# Shaping an antibody against Bradyrhizobium japonicum ID483

One arginine stood out at this site, reaching from a target strand into a cluster of acidic antibody side chains. It belonged to the putative protein ID483 of Bradyrhizobium japonicum, and the binder was an antibody Fv. All structures and binding effects here came from prediction, not laboratory measurement.

Target: MPKKAVKLPNGAVWASQKDAEAHFREIRDKFPPRNKIGPGPEFEDLLALLTLYDINWPAEESKIGSGVSYFETRINRTNGGRTIGFWVVRSDGTSLDFSFIKAIAWASRQS

Starting antibody: VH: QVQLQQSGTELKKPGASVKISCKATGYTFTGHWMEWIKQRPGHGLEWIGEIDPGKGETNYNENFKGKATFTANTSSNTVYMQLSSLTSEDSAVYYCARDFGNEFIDYWGQGTLVTVSA VL: DIVMTQSQKFMSTSVGDRVSVTCKASQNVKNALAWYQEKPGQSPKTLIYSAILRASGVPDRFTGSASGTDFTLTITNVQSEDLAEYFCQQYSDYPFTFGGGTKLEIK

Here is the predicted structure of the unmutated complex.
């Protein structure tokens, strides 16, 4: 099967979903849990990914909501284990998680 | 202010069981998992396991399956740990401790000393 | 199980000094690491989480740092009340595991 490129609105491009996943996994692993991912290249890539992914929801269910203040990683319990995932912290102080794997899969279909 | 108040010292014979309580005040009881930790002199600290007091979900360290059982009572904001078939190896101080954000312990109980001797 | 090693069981220092307590993980714990302080006759108190973040109410003279699987708790301007045993703990994977502890004496 030919690999499908992943393109984000900020101009970031990867040749495949696996390459994009490796990039965002590297961001996830760079920041200890609950450490702020503020302005910078990691923030811009996360914002671009989430902006594209957020098209999937009506305005009242938007992951971006009031606007993105920063990102961070947090630990979640899943299936008897522990995983680290991205969370968006919004301008009003609320926060939600999102799946970078699902967001990348979505972005691949939009390319 | 968060407070975890544990039940008092227990003196038990081998083969008995014991139930330690941990009463939580100062926060939403069902919003945080509770950890249980064993401390023996010379053996350091061991994680026994954890309970979600709202849903009753539990995770146990494999070394304590069959030994420890967690329960919670949301009416009294209290978690319990029962230790069965006590041996001298169970002589220790036992702590309950509140989990924050599925991540780290932010508050500890005062500890409960359990002594098992013939 | 992830083994957490505190190679120094005892350390001695003086008021006003700088001291570093070390902890090594047997594998990557993704900086899901806490430091606890246990003063004589008291229950443990959380000092540091996520390897580098101070818990509420903890003085700035306590700092955490990390390099790969090597973790350090540094106490600057040591005070007499810092007499305690210090433990690291990983919460990256089940089962959670603790270091063996480092007892800090203040002269």
């Amino acid at each position: 099967m030919p690999k499908k490129a992943v393109k984000l609105p900020n101009g970031a491009v990867w040749a495949s979903q696996k390459d994009a996943e490796a990039h965002f996994r590297e961001i996830r692993d760079k920041f200890p849990p609950r450490n702020k991912i503020g302005p910078g290249p990691e923030f811009e890539d996360l914002l671009a990914l989430l902006t594209l992914y957020d098209i999937n929801w009506p305005a009242e269910e938007s992951k971006i909501g009031s606007g993105v203040s920063y990102f961070e990683t947090r630990i979640n319990r899943t299936n008897g284990g522990r995983t680290i995932g991205f969370w968006v912290v919004r301008s009003d102080g609320t926060s939600l998680d999102f799946s970078f794997i699902k967001a990348i899969a979505w972005a691949s279909r939009q390319s | 202010q968060v407070q975890l108040q544990q039940s008092g010292t227990e003196l038990k014979k081998p083969g008995a069981s014991v139930k330690i309580s941990c009463k939580a005040t100062g926060y939403t009881f069902t919003g945080h998992w509770m950890e249980w930790i064993k401390q023996r002199p010379g053996h350091g600290l061991e994680w026994i396991g954890e309970i979600d007091p709202g849903k009753g979900e539990t995770n146990y360290n494999e070394n304590f399956k069959g030994k420890a059982t967690f329960t919670a009572n949301t009416s009294s904001n209290t978690v319990y740990m029962q230790l069965s078939s006590l041996t001298s190896e169970d002589s220790a101080v036992y702590y309950c401790a509140r989990d924050f954000g599925n991540e780290f312990i932010d508050y500890w109980g005062q500890g409960t000393l359990v002594t098992v001797s013939a | 199980d992830i083994v957490m090693t505190q190679s120094q069981k005892f350390m001695s220092t003086s008021v006003g000094d700088r001291v570093s307590v070390t902890c090594k993980a047997s594998q990557n714990v993704k900086n899901a690491l806490a430091w606890y302080q246990e003063k004589p006759g008291q229950s443990p108190k959380t000092l540091i989480y996520s390897a580098i973040l101070r818990a509420s109410g903890v003085p700035d003279r306590f700092t955490g740092s990390a390099s790969g699987t090597d973790f350090t708790l540094t106490i600057t301007n040591v005070q007499s009340e810092d007499l305690a045993e210090y433990f690291c703990q990983q919460y990256s994977d089940y089962p959670f595991t603790f270091g063996g502890g480092t007892k800090l004496e203040i002269k």

With each chain numbered sequentially, that arginine was Arg77. Heavy-chain Glu35, Glu50 and Asp99 formed salt bridges to it, and heavy-chain Trp33 lay against it. The target also offered Ile75, Arg82 and Ile84 on its strands, and a loop running from Phe31 to Asn35. Each mutant was built on and compared with the incumbent, the best design so far.

1. With light-chain N31I applied, predicted binding was sharply reduced. The asparagine had rested against target Pro32, whereas the mutant could not be placed with confidence. Perhaps isoleucine, which branches close to the backbone, fitted poorly beside the proline.

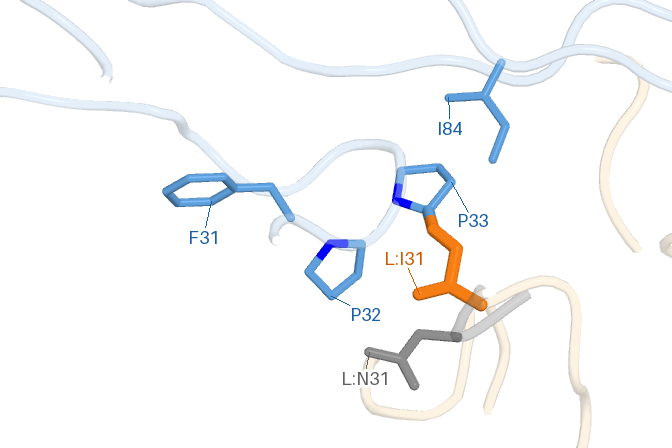
Light-chain N31I is shown with the old side chain gray, the new one orange, and target Phe31, Pro32, Pro33 and Ile84 blue. These views use one predicted model apiece and draw its polar contacts as dashes; the description keeps to bonds found in a majority of the models.

2. As a result of heavy-chain E103R, much of the predicted affinity was lost. Glutamate had lain against target Arg34 and Ile75, making a salt bridge to the first and a hydrogen bond to the backbone of the second. No reliable complex emerged, plausibly because attraction to Arg34 had become repulsion.

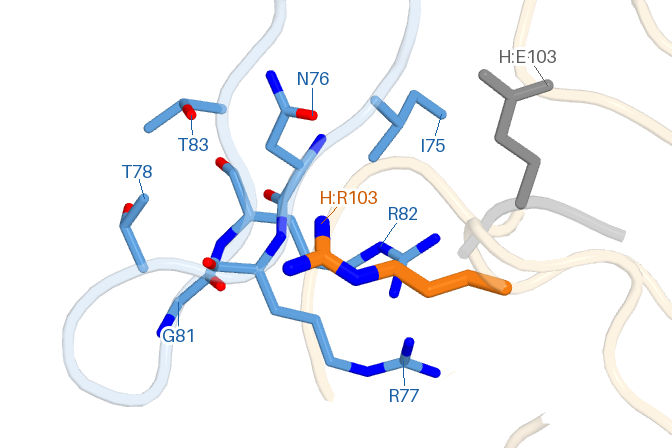
Heavy-chain E103R is overlaid on the earlier pose, near target Ile75, Arg77 and Arg82.

3. The light-chain S92L mutation boosted modelled affinity. Serine had only grazed target Arg82, while leucine made a backbone hydrogen bond to it and leaned on target Ile84. Covering that hydrophobic side chain probably helped, even though light-chain Lys30 now lay near the like charge of target Arg28. This mutant became the incumbent.

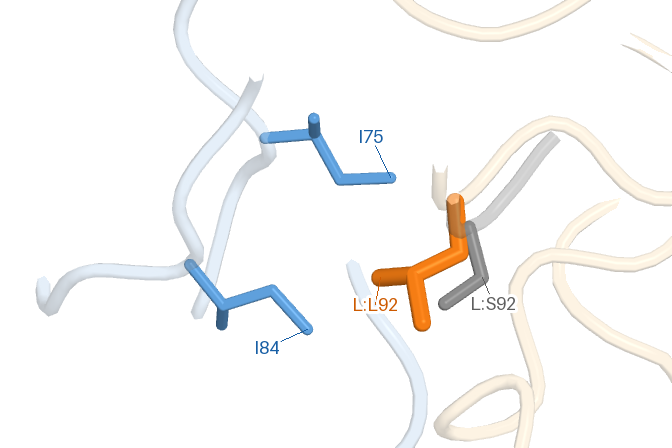
Light-chain S92L appears beside target Ile75 and Ile84.

4. With heavy-chain W33A and light-chain N31S/Y49D/S50E applied, binding was expected to fall steeply. The old residues had met target Arg77, Pro32, Arg34 (faintly) and the Pro33 backbone, respectively. The mutant had no dependable placement. Taking the tryptophan ring away from Arg77 may have hurt, but no single change could be blamed.

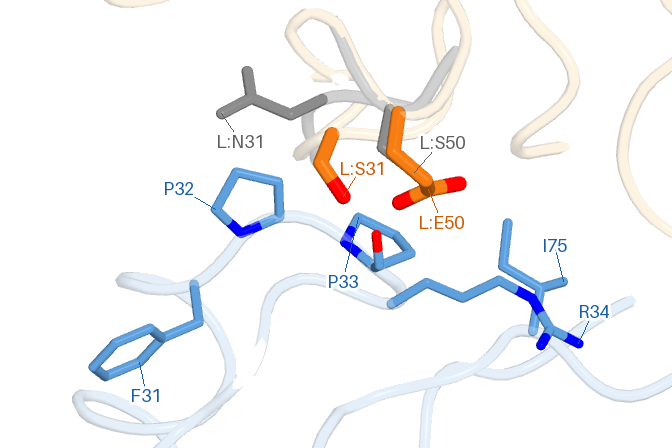
Light-chain N31S/S50E is overlaid on the earlier pose, near target Pro32, Pro33 and Arg34.

5. As a result of light-chain S50N, computed affinity dropped heavily. Serine had hydrogen-bonded to the backbone of target Pro33, and with asparagine the binding arrangement became uncertain. An amide can also donate a hydrogen bond, so the trouble may have been its extra size so close to the loop.

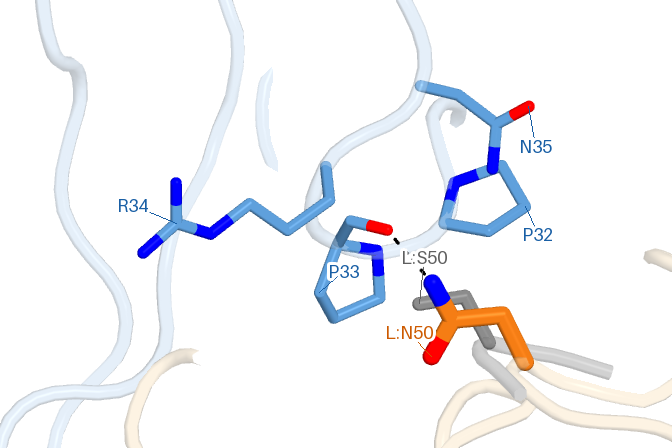
Light-chain S50N is drawn with target Pro32, Pro33, Arg34 and Asn35.

6. The heavy-chain E103V mutation severely compromised predicted affinity. Valine could supply neither the salt bridge to target Arg34 nor a side-chain hydrogen bond to the Ile75 backbone, and no convincing complex appeared. Apparently, removing the acid was damaging even without reversing the charge.

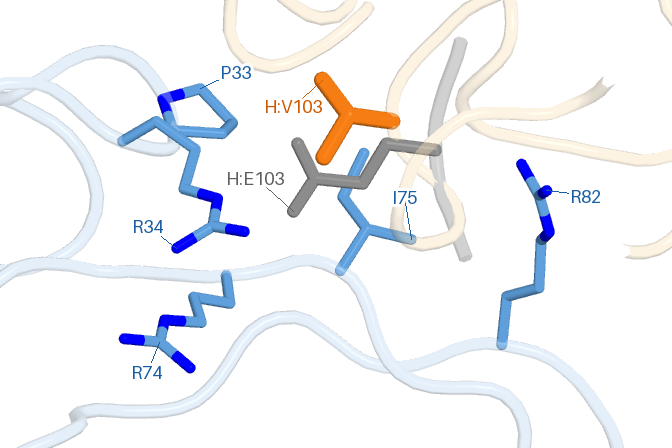
Heavy-chain E103V is shown with target Arg34, Arg74 and Ile75.

7. With light-chain L53Y applied, modelled binding was roughly maintained. In the incumbent, leucine had touched target Arg34; tyrosine settled against neighbouring Asn35 instead. Light-chain Lys30 lost both its contact with target Ile84 and its unfavorable closeness to Arg28. These shifts may have balanced out, and the change was not kept.

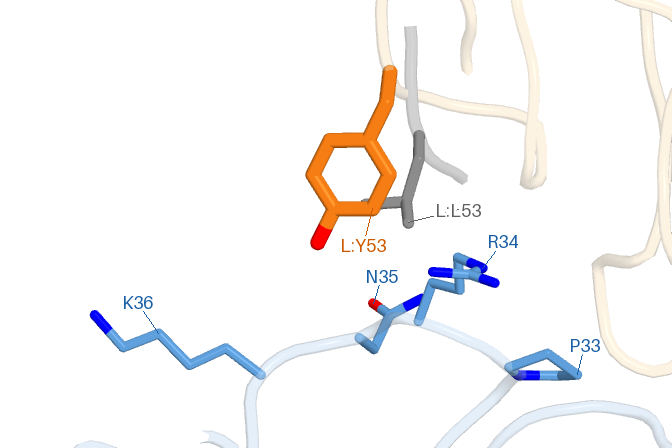
Light-chain L53Y appears with target Pro33, Arg34, Asn35 and Lys36.

8. As a result of heavy-chain F100W/E103Y and light-chain N31W/Y91L, a great deal of predicted affinity was lost. The heavy-chain pair had met target Arg34 and Ile75, chiefly through the glutamate, and the light-chain pair had met Pro32, Ile75 and Arg82. No trustworthy arrangement remained. Losing the glutamate was a likely contributor, though the changes could not be separated.

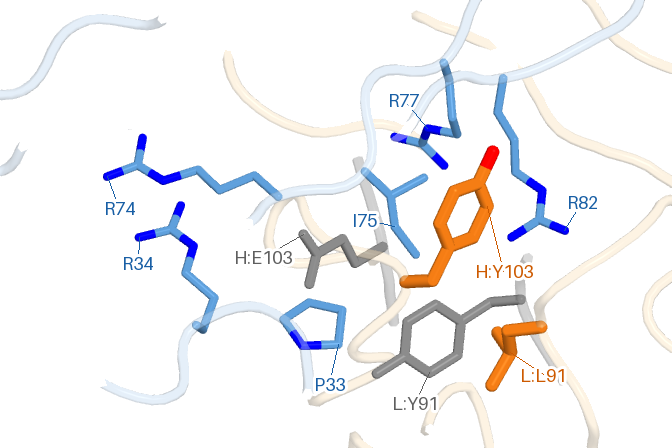
Heavy-chain E103Y and light-chain Y91L are drawn with target Arg34, Ile75, Arg77 and Arg82.

9. The light-chain N31Y mutation raised computed affinity. Tyrosine lay against target Pro32, as asparagine had. Aromatic faces pair well with proline rings, which could explain why tyrosine suited a position where branched isoleucine had not. The change joined S92L in the incumbent.

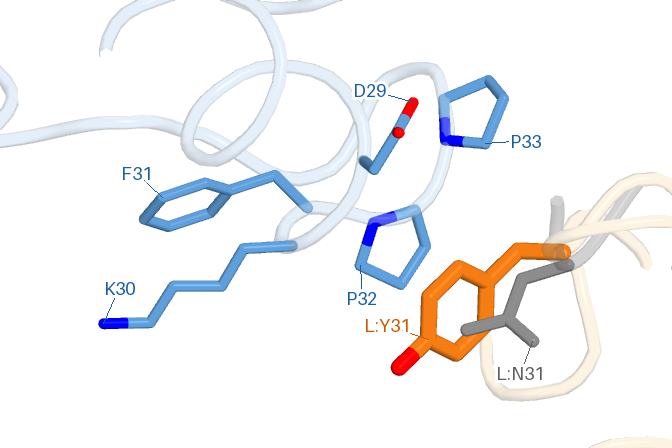
Light-chain N31Y is shown beside target Asp29, Phe31, Pro32 and Pro33.

10. With heavy-chain N102D applied, predicted binding stayed about level. A hydrogen bond to target Arg77 became a salt bridge, and the backbone hydrogen bond to Arg82 survived, but light-chain Tyr94 lost its own bond to Arg82. With three acids already around Arg77, a fourth may have added little. The incumbent stood.

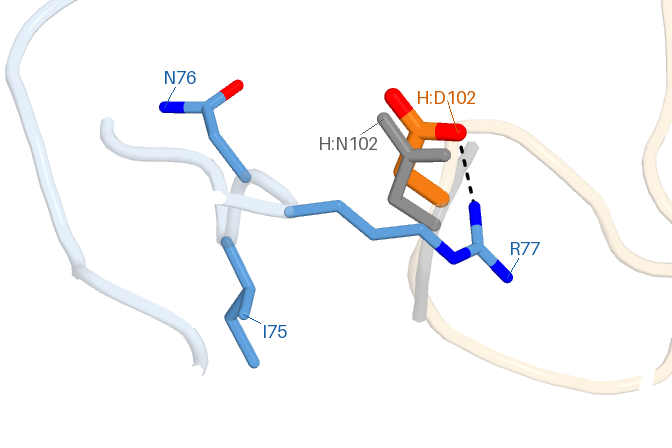
Heavy-chain N102D appears with target Ile75, Asn76 and Arg77.

11. As a result of heavy-chain N102G, modelled affinity was neither clearly gained nor lost. Glycine gave up the contacts with target Arg77 but kept the backbone bond to Arg82, while heavy-chain Gly101 lost a backbone bond to target Arg34. The asparagine side chain thus seemed dispensable, although it stayed in the incumbent.

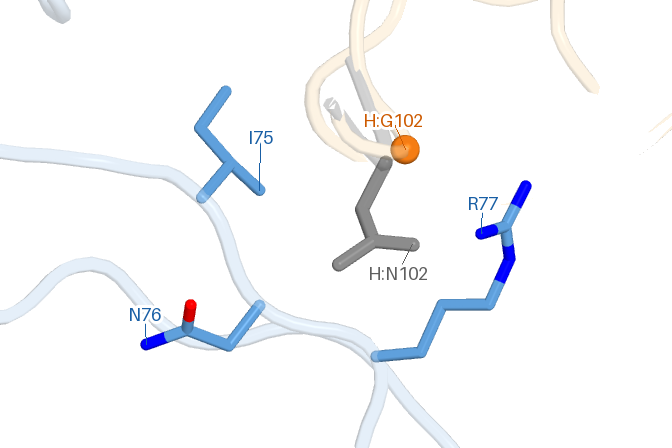
Heavy-chain N102G is drawn with target Ile75, Asn76 and Arg77.

12. The heavy-chain E103L mutation badly compromised expected affinity. Leucine approached glutamate in size but lacked the carboxylate that had engaged target Arg34 and the Ile75 backbone, and the antibody found no assured position. Hydrophobic bulk appeared to be no substitute for those polar bonds.

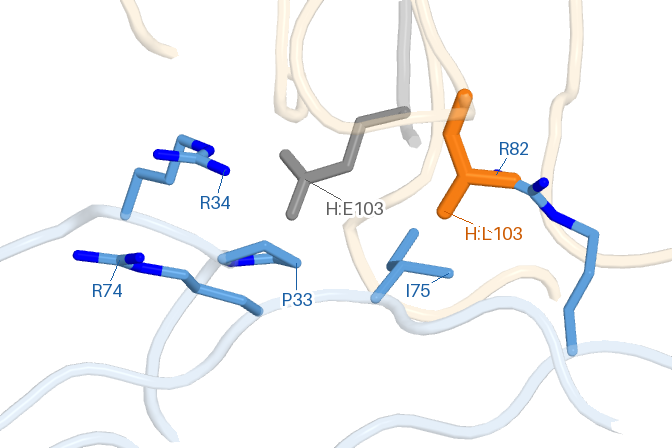
Heavy-chain E103L is overlaid on the earlier pose, near target Arg34, Arg74 and Ile75.

13. With heavy-chain N102D and light-chain K30L/D93S/F96N applied, predicted binding was enhanced. Heavy-chain Asp102 touched target Asn76 and engaged both the charge and the backbone of Arg77, giving up its bond to Arg82. Light-chain Leu30 rested on target Asp29, shedding lysine's salt bridge there, its contact with Ile84 and its closeness to Arg28. Light-chain Ser93, like the aspartate, only brushed target Arg82, while Asn96 hydrogen-bonded to that arginine where phenylalanine had simply lain against it. Arg82 also gained a salt bridge from heavy-chain Glu50 but lost hydrogen bonds to light-chain Leu92 and Tyr94, and heavy-chain Gly101 lost its bond to target Arg34. Less repulsion and new polar partners for Arg82 may have helped, but the credit belonged to the set, and all four changes entered the incumbent.

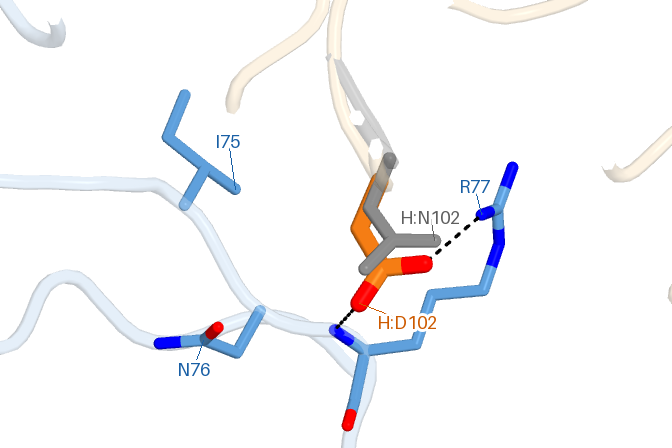
Heavy-chain N102D is shown beside target Ile75, Asn76 and Arg77.

14. As a result of light-chain L33V, computed affinity hardly moved. Neither residue made steady contact with the target. Light-chain Tyr31 lost a contact with target Phe31, apparently at little cost, and the change was set aside.

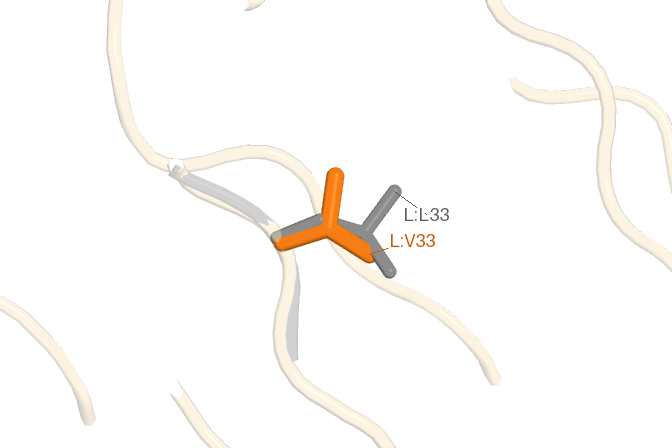
Light-chain L33V appears with no target residue close enough to draw.

15. The light-chain Y49S/L92F/S93L/Y94T changes greatly weakened predicted affinity. Light-chain Tyr49 had lain against target Arg34 and Leu92 against Ile84, while Ser93 had skimmed Arg82. Light-chain Tyr94 had hydrogen-bonded to target Arg77 and covered Gly81 and Arg82. The mutant could not be positioned reliably, perhaps because two broad rings were gone, though none of these changes was tested alone.

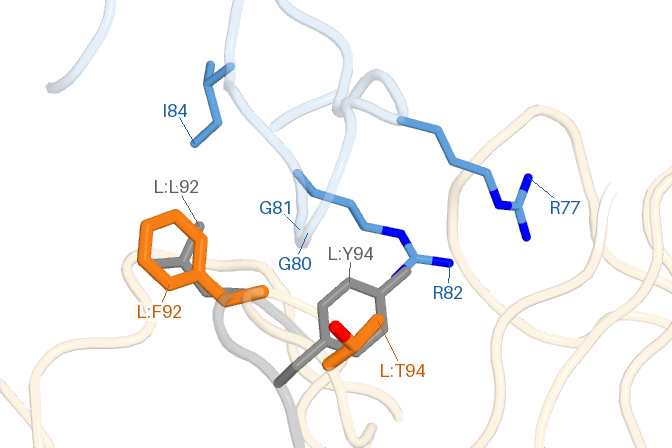
Light-chain L92F/Y94T is drawn with target Arg77, Gly81, Arg82 and Ile84.

16. With heavy-chain G31S applied, binding was predicted to hold about steady. Neither glycine nor serine consistently reached the target. Heavy-chain Glu35 lost its salt bridge to target Arg77, a loss the remaining acids may have cushioned. The incumbent was retained.

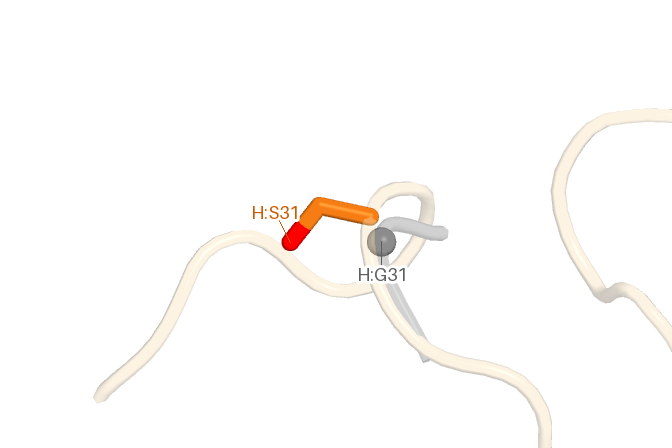
Heavy-chain G31S is shown with no target residue near enough to include.

The best design overall was mutant 13, carrying heavy-chain N102D and light-chain K30L/N31Y/S92L/D93S/F96N. It was predicted to bind far better than the starting antibody, with a confidently modelled interface.

Final antibody: VH: QVQLQQSGTELKKPGASVKISCKATGYTFTGHWMEWIKQRPGHGLEWIGEIDPGKGETNYNENFKGKATFTANTSSNTVYMQLSSLTSEDSAVYYCARDFGDEFIDYWGQGTLVTVSA VL: DIVMTQSQKFMSTSVGDRVSVTCKASQNVLYALAWYQEKPGQSPKTLIYSAILRASGVPDRFTGSASGTDFTLTITNVQSEDLAEYFCQQYLSYPNTFGGGTKLEIK

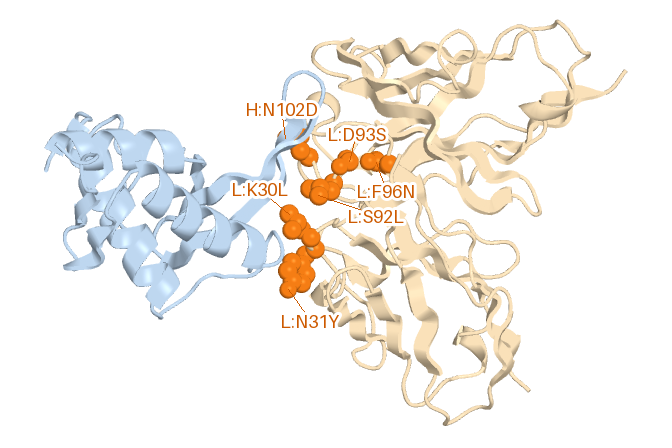
The whole final complex shows the target in pale blue, the antibody in pale orange, and side chains that differ from the start as orange spheres.

So what did this target want? The predictions favored acids facing its arginines, most clearly heavy-chain Glu103 at target Arg34 and the Ile75 backbone. In the preferred design, heavy-chain Glu35, Glu50, Asp99 and Trp33 surrounded target Arg77, with position 102 accepting aspartate, asparagine or glycine. Target Arg82 met heavy-chain Glu50 and light-chain Tyr91, Tyr94 and Asn96, though their separate contributions were not established.

On the light chain, the predictions favored tyrosine at 31 against target Pro32, a small serine at 50 beside the Pro33 backbone, and leucine at 92 against Ile84. They argued against isoleucine at light-chain 31, asparagine at light-chain 50, and basic or hydrophobic replacements for heavy-chain Glu103. More tentatively, since the evidence came from combined changes, they discouraged stripping the tryptophan and tyrosines from around the target's arginines.